# Fitting a minibinder to an AraC-type DNA-binding protein

How do you cover a greasy patch when charged side chains crowd its edges? That is the problem posed by this AraC-type DNA-binding protein from Pedobacter africanus, shown here as what may be a single domain.

Target sequence: MENYIPPDWKMMNRLQELIEGNFREKHDLQFYCGALGITIRRLNKVTRFYFKKTLYELLQDRIHKEAVFLLSETTMTAKEICYELGVCDPAHFTRSFTLMEGVTPSEFRNVRRKLINNAVST

Starting minibinder, 73 residues: MPLTPEERAELKRVKERAYRAIEENRSLSLEEKEERIIALAYRAAKIWMYGDRRAGREFVRRLEEVIRRLESS

Backbone model:
Amino acid sequence: MENYIPPDWKMMNRLQELIEGNFREKHDLQFYCGALGITIRRLNKVTRFYFKKTLYELLQDRIHKEAVFLLSETTMTAKEICYELGVCDPAHFTRSFTLMEGVTPSEFRNVRRKLINNAVST
Amino acid sequence: MPLTPEERAELKRVKERAYRAIEENRSLSLEEKEERIIALAYRAAKIWMYGDRRAGREFVRRLEEVIRRLESS
Repeated sequence: MENYIPPDWKMMNRLQELIEGNFREKHDLQFYCGALGITIRRLNKVTRFYFKKTLYELLQDRIHKEAVFLLSETTMTAKEICYELGVCDPAHFTRSFTLMEGVTPSEFRNVRRKLINNAVST
Repeated sequence: MPLTPEERAELKRVKERAYRAIEENRSLSLEEKEERIIALAYRAAKIWMYGDRRAGREFVRRLEEVIRRLESS
């Protein structure tokens, strides 16, 4: 029987750095596992302990947070954001974003613009 | 609002300083160092994934205070 090894904080720190430096270009989970020298099964045990999420879910969350940032802070279109984030299908991006946020990327940006305009006028 | 790229970079820098300050502290046992680092890693990860800008700034400020205390001891 294989003994469980406690989560390695150094591995988590390295994983966060790898995700932060590569999430736009490296969507293949084997890239992250290979860079850390461990299997996906072991890495997912660690990520579940710290985040209650798989590596895949963490990567998708980071990509999503960047999409939110780009919509909030730039004038980039959904197609431009997809290109920047290495996602291959703007329609899929829009559906995934909408599922996560409850509004489309366009609606998200329009609501933000209205909030900014109201804050400035006061 | 999620953290900006600049705020994420600052969090990374301050987090790394905090890890170093804990590791280099001469008063903490190895067990105490591990406990503090695991707790820091857990909280930093939650701010990185889910924090708003206010939470991020507060966390960075708190880490800087912890670093200062560890480095002066």

The site is mostly helical. It mixes the target's hydrophobic W9, Y50, F51, L58 and F69 with charged E17, E20, K53, D61 and R62, and the binder meets it mainly through its first two helices.

Every structure here is a computer model, and every effect on binding is predicted from those models, not measured. Each trial makes one change to the incumbent, the best design so far.

## Trial 1: Y19I

The binder's Y19, in helix 1, rests against target W9 and N13. What is Y19I likely to do to binding?

Prediction: Likely nothing.

Isoleucine keeps the W9 contact and lets go of N13, suggesting that hydrophobic cover for the tryptophan is enough here. The starting design stays.

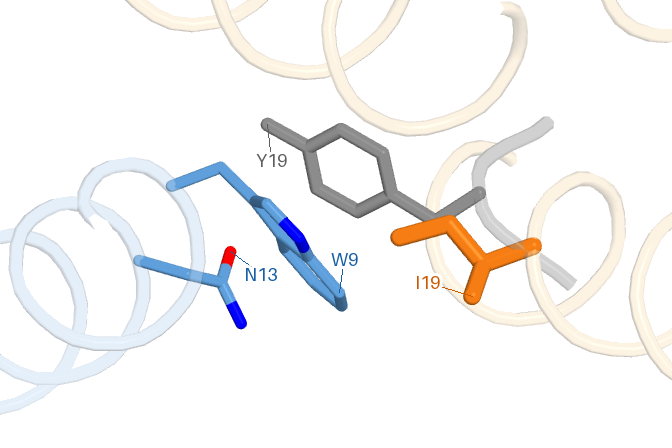
Y19I beside target W9 and N13, with the old side chain gray, the new one orange and target residues blue. Dashes in these pictures mark polar contacts in a single prediction; the text goes by what most predictions agree on, which may be fewer bonds.

## Trial 2: E16I

In helix 1, binder E16 sits near another negative charge, target E17. Is the E16I variant a stronger binder than the incumbent, or a weaker one?

Prediction: Neither; it binds about equally.

Isoleucine finds no lasting contact, and binder K12 slips off E17. Any relief from repulsion may be small or offset by that loss. Glutamate stays.

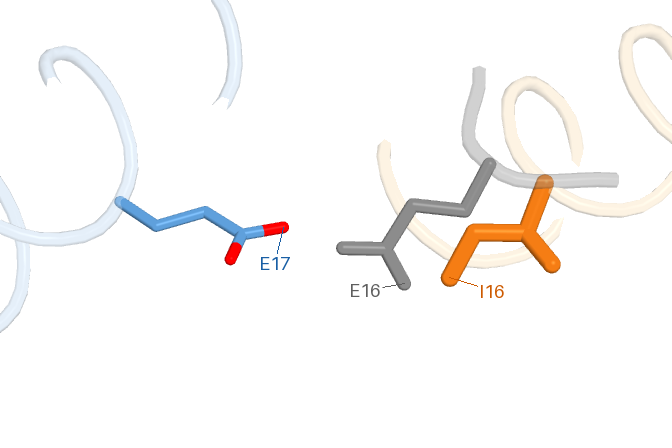
E16I near target E17.

## Trial 3: K15H

Binder K15, also in helix 1, only grazes target N13 and Q16. Is binding lost with K15H?

Prediction: Yes, binding declines.

The variant cannot be placed confidently on the target, so any explanation is tentative. Histidine may lack the reach and flexibility that suit lysine to these amides. Lysine stays.

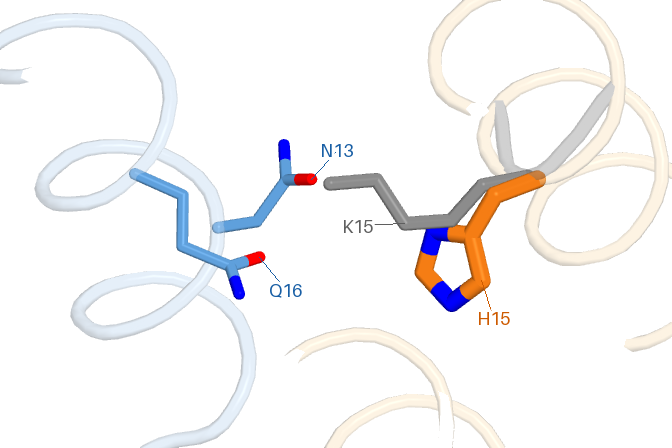
K15H laid onto the earlier design's pose, with target N13 and Q16.

## Trial 4: K12R

The binder's K12 leans from helix 1 onto target E17. Is K12R bad news for binding?

Prediction: No, neither good nor bad.

Arginine forms a salt bridge with E17, and binder M1 picks up target E73. Either long, positive side chain seems to serve beside this glutamate, so the incumbent stands.

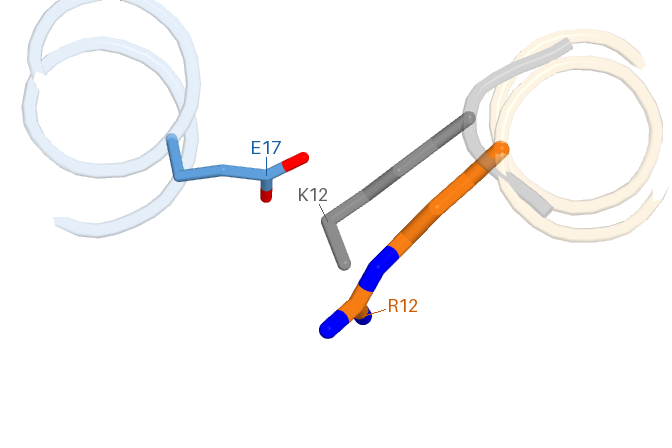
K12R with target E17.

## Trial 5: K46H

Binder K46, in helix 2, has no consistent contact with the target. Does K46H give the target a stronger partner than the incumbent?

Prediction: Yes, a much stronger partner.

Histidine lies against target F51 and hydrogen-bonds to the backbone of target Y50. Its compact, polar ring plausibly suits this aromatic edge better than a mobile lysine.

Other contacts shift too. Binder R8 forms a salt bridge with target E20, binder M1 replaces P5 on target F69, and binder I38 leaves target W9. K46H is carried forward.

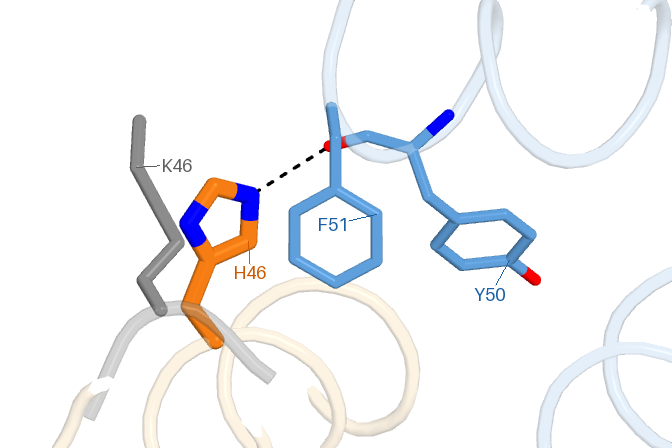
K46H with target Y50 and F51.

## Trial 6: R8H

Binder R8, in helix 1, now pairs with target E20 but also lies near the positive target R62. What is R8H likely to do to binding?

Prediction: Likely very little.

Histidine still touches E20, shedding both the salt bridge and the like-charge pairing, which may roughly cancel. Among other shifts, binder W48 gains a hydrogen bond to E20 while binder A45 loses one to target Q16. Arginine stays.

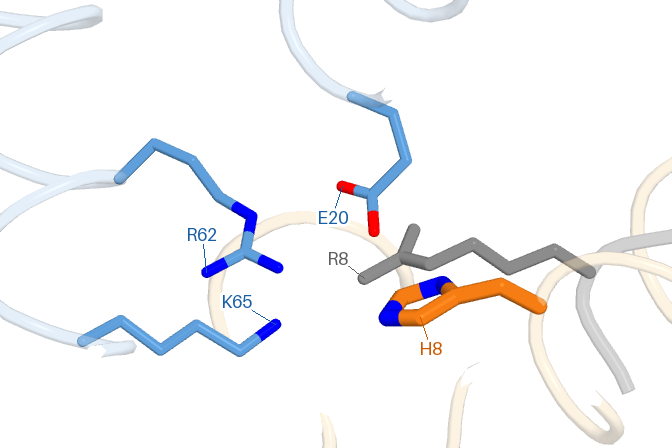
R8H among target E20, R62 and K65.

## Trial 7: W48L

The binder's W48, in helix 2, lies across target Q16, E17 and E20 and hydrogen-bonds to the Q16 backbone. Does W48L make a stronger binder or a weaker one?

Prediction: A much weaker one.

No reliable pose emerges. Leucine offers neither tryptophan's broad face nor its ring NH, and this polar stretch probably benefits from both. Tryptophan stays.

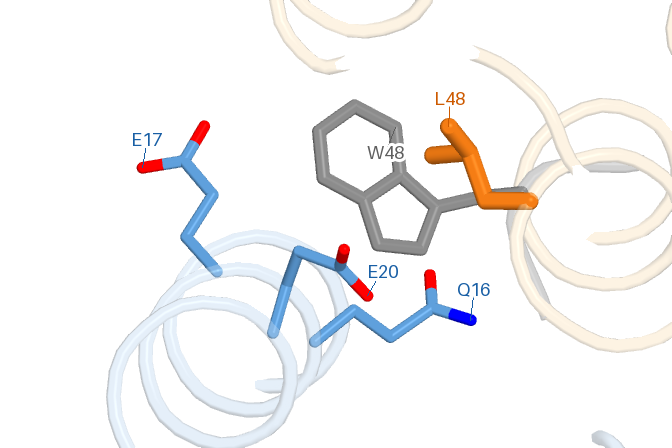
W48L laid onto the earlier design's pose, with target Q16, E17 and E20.

## Trial 8: A45F

Binder A45, in helix 2, touches target F51 and hydrogen-bonds through its backbone to target Q16. Is binding lost with A45F?

Prediction: No, it's gained.

Phenylalanine settles against Q16, F51 and L58, apparently filling a largely hydrophobic space that alanine leaves open. The binder's M1, P2 and P5 also gain contacts with target S72, V68 and F69, respectively.

The predicted gain comes despite the loss of binder R8's salt bridge and the hydrogen bond from binder H46. A45F joins K46H in the incumbent.

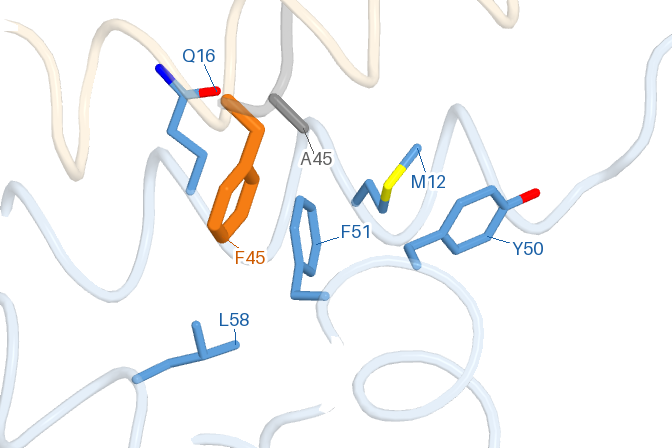
A45F among target M12, Q16, Y50, F51 and L58.

## Trial 9: L3F

In the binder's opening loop, L3 just brushes target F69. Is L3F bad news for binding?

Prediction: Yes, very bad news.

Phenylalanine gets no better purchase on F69. Binder M1, P2 and F45 lose target S72, K65 and L58, respectively, though F45 gains target M12. The larger ring may unsettle the loop, but the contacts hardly explain so large a drop. Leucine stays.

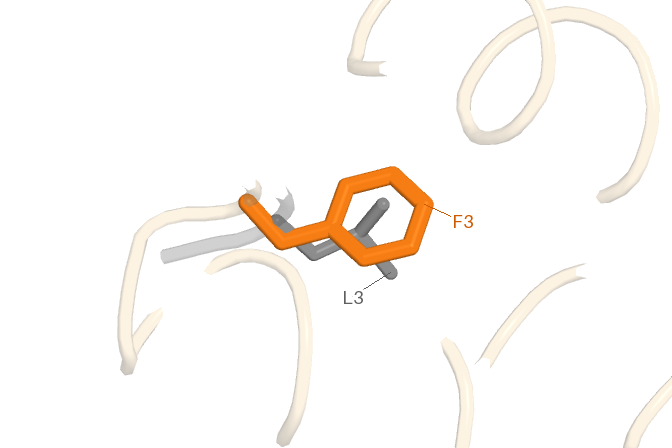
L3F, with no target residue close enough to be drawn.

## Trial 10: E23W

Binder E23, in helix 1, makes only glancing contact with target W9. Does E23W give the target a stronger partner?

Prediction: No, a far weaker one.

The new tryptophan finds no stable hold on the target, although binder F45 gains target M12. These contacts leave the decline unexplained. The change is dropped.

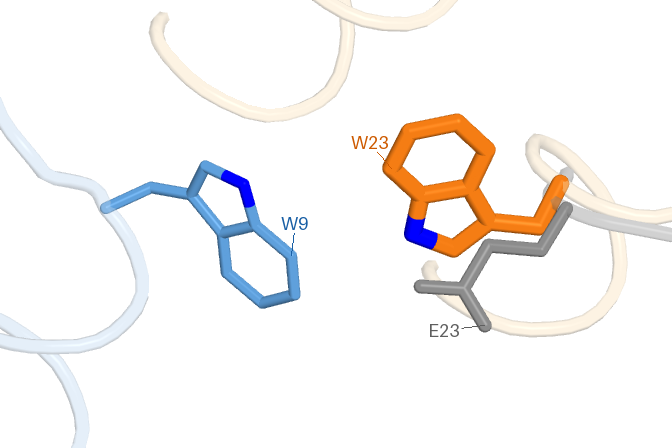
E23W near target W9.

## Trial 11: P2R

The binder's P2, in the opening loop, nestles against target K65 and V68. What is P2R likely to do to binding?

Prediction: Likely diminish it sharply.

Arginine forms a salt bridge with target E66 and touches F69, but also approaches the positive R24 and R62. Binder M1 loses its hold on target F69 and S72. Repulsion and the loss of proline's rigid fit may outweigh the new bridge, even with binder R8 rejoining target E20. Proline stays.

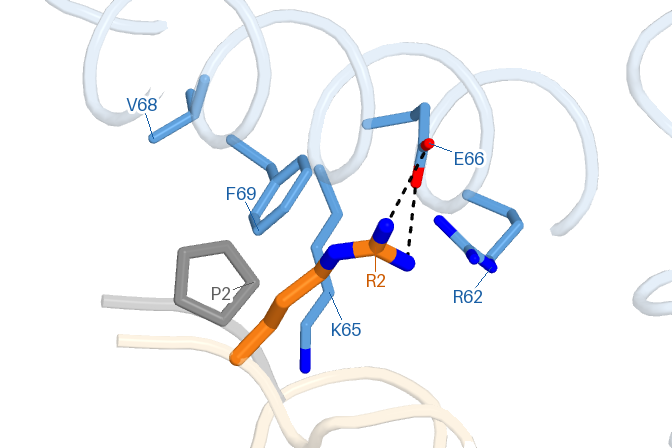
P2R among target R62, K65, E66, V68 and F69.

## Trial 12: E34K

Binder E34, in helix 2, rests on target P6. Is the E34K variant a stronger binder or a weaker one?

Prediction: A much weaker one.

Lysine touches target Y4 instead. That swap says little about so large an effect, though reversing the charge could disturb the binder's own helix. Glutamate stays.

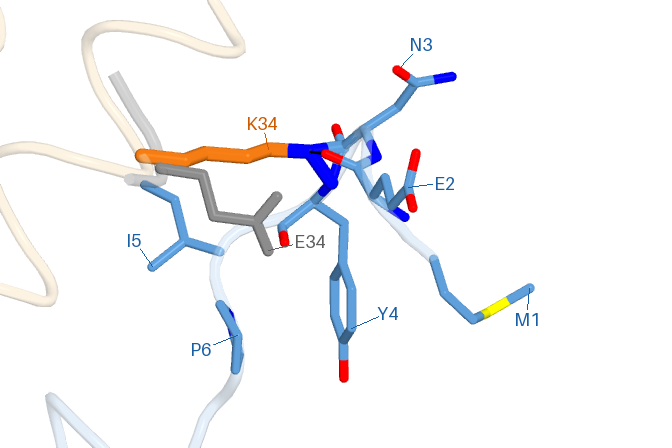
E34K beside the target's N-terminal stretch, M1 through P6.

## Trial 13: M49H

From helix 2, binder M49 reaches target L58, D61 and R62. Is binding lost with M49H?

Prediction: Yes, binding declines steeply.

Histidine keeps only R62. Binder W48 also loses target I19 and R62, and binder K15 loses its hydrogen bond to target Q16. A flexible, nonpolar chain seems to fit against L58 where a rigid, polar ring cannot. Methionine stays.

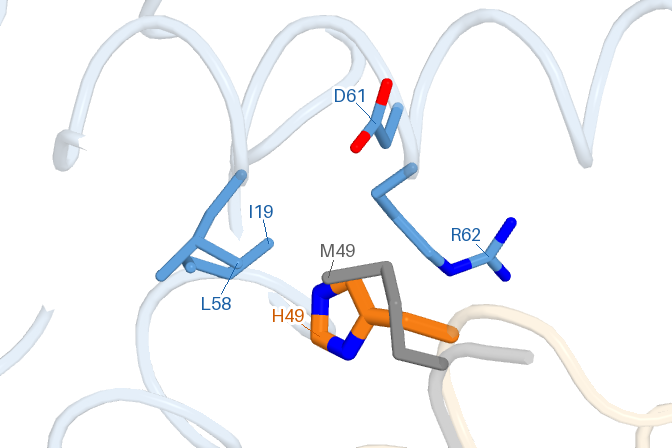
M49H among target I19, L58, D61 and R62.

## Trial 14: Y42D

The binder's Y42, in helix 2, sits against the rings of target Y50 and F51. Is Y42D bad news for binding?

Prediction: Yes, very bad news.

The model gives no trustworthy placement. Aspartate would remove the aromatic packing and put a charge against a nonpolar surface, probably at a high cost in lost hydration. Tyrosine stays.

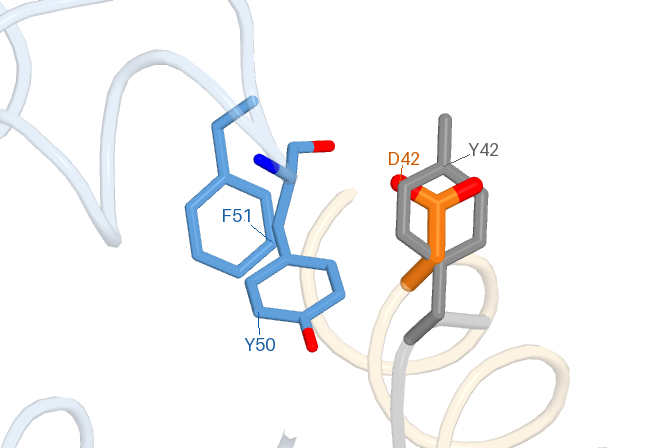
Y42D with target Y50 and F51.

## Trial 15: F45I

Binder F45 extends from helix 2 to target Q16, F51 and L58. Does F45I give the target a stronger partner?

Prediction: No, a far weaker one.

Isoleucine touches M12, Q16 and F51 but misses L58, and binder W48 comes away from target I19 and R62. With alanine also falling short, this position appears to need phenylalanine's reach or flat shape as well as its hydrophobicity. Phenylalanine stays.

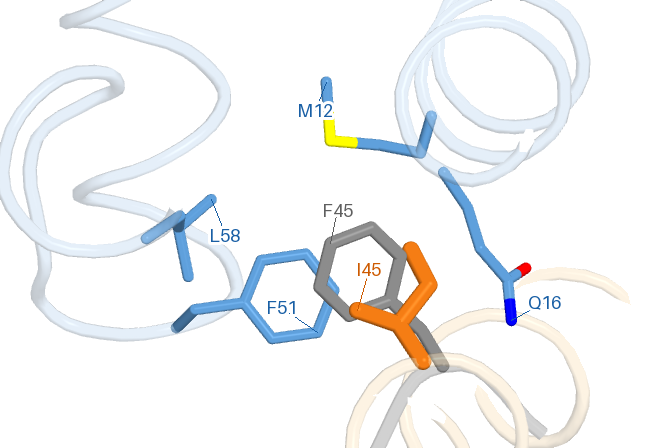
F45I among target M12, Q16, F51 and L58.

## Trial 16: E34F

Back in helix 2, binder E34 still lies against target P6. What is E34F likely to do to binding?

Prediction: Likely diminish it.

Phenylalanine merely skims target W9. Like lysine, it gives up both the P6 contact and the negative charge, and either loss could matter. Glutamate stays.

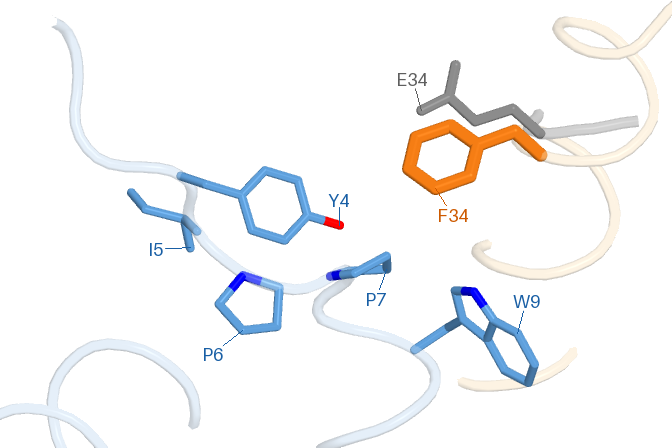
E34F near target Y4, I5, P6, P7 and W9.

## Trial 17: E23L

The binder's E23 remains in helix 1, at the fringe of target W9. Does E23L make a stronger binder or a weaker one?

Prediction: A stronger binder.

Leucine has no persistent target contact, so the interface offers no direct explanation. It may support the helix where the bulkier tryptophan does not; losing the charge cannot be the whole story, since both do that. E23L is carried forward.

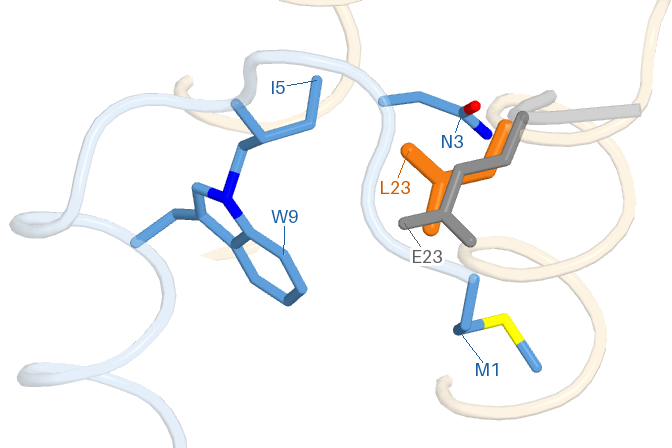
E23L near target M1, N3, I5 and W9.

## Trial 18: K12E

In the incumbent, binder K12 of helix 1 touches target E17 and forms a salt bridge with it. Is binding lost with K12E?

Prediction: Yes, binding declines.

Glutamate hydrogen-bonds to target Q16 but now faces E17 with a like charge. Since arginine is tolerated, the likely cause is attraction turning into repulsion. Lysine stays.

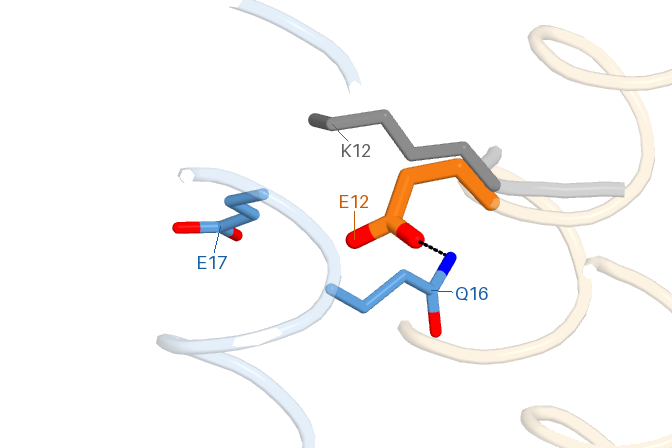
K12E with target Q16 and E17.

## What this target wants

The best design combines K46H, A45F and E23L. It is predicted to bind far better than the start, and its interface is modelled with confidence.

Final sequence: MPLTPEERAELKRVKERAYRAILENRSLSLEEKEERIIALAYRAFHIWMYGDRRAGREFVRRLEEVIRRLESS

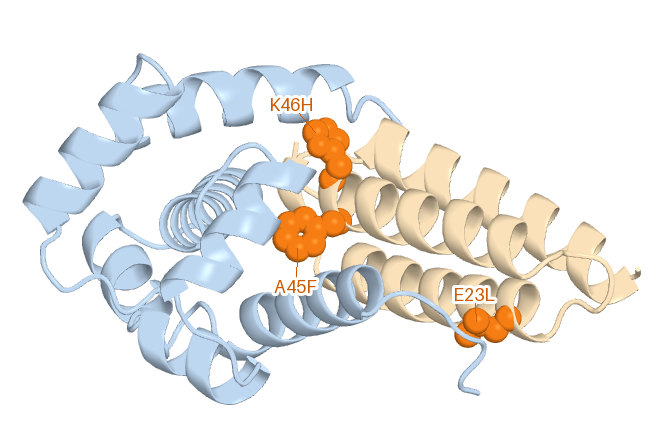
The final complex, with the target pale blue, the binder pale orange and the side chains that differ from the start as orange spheres.

The predictions favor an interface carried by the binder's second helix. They call for an aromatic ring at 42 against target Y50 and F51, and phenylalanine at 45, reaching target M12, L15, Q16, F51 and L58. Tryptophan at 48 spans target Q16, I19, E20 and R62, while flexible methionine at 49 covers target L58. Histidine is favored over lysine at 46, although its initial contacts do not persist in the final model. Binder Y50 hydrogen-bonds to target K53 and D61, but is untested.

Around that core, the predictions favor a positive side chain at binder position 12 facing target E17, lysine at 15 by target N13 and Q16, and hydrophobic cover for target W9 at 19. They also prefer proline at 2 and, for less clear reasons, leucine at 3 and 23 and glutamate at 34.

They argue against shrinking the aromatics at 42, 45 and 48, putting aspartate at 42 or histidine at 49, and placing an acid at 12. Large rings at the marginal positions 3, 23 and 34 are disfavored too: in these models, added bulk pays at 45, where there is a hydrophobic surface to receive it.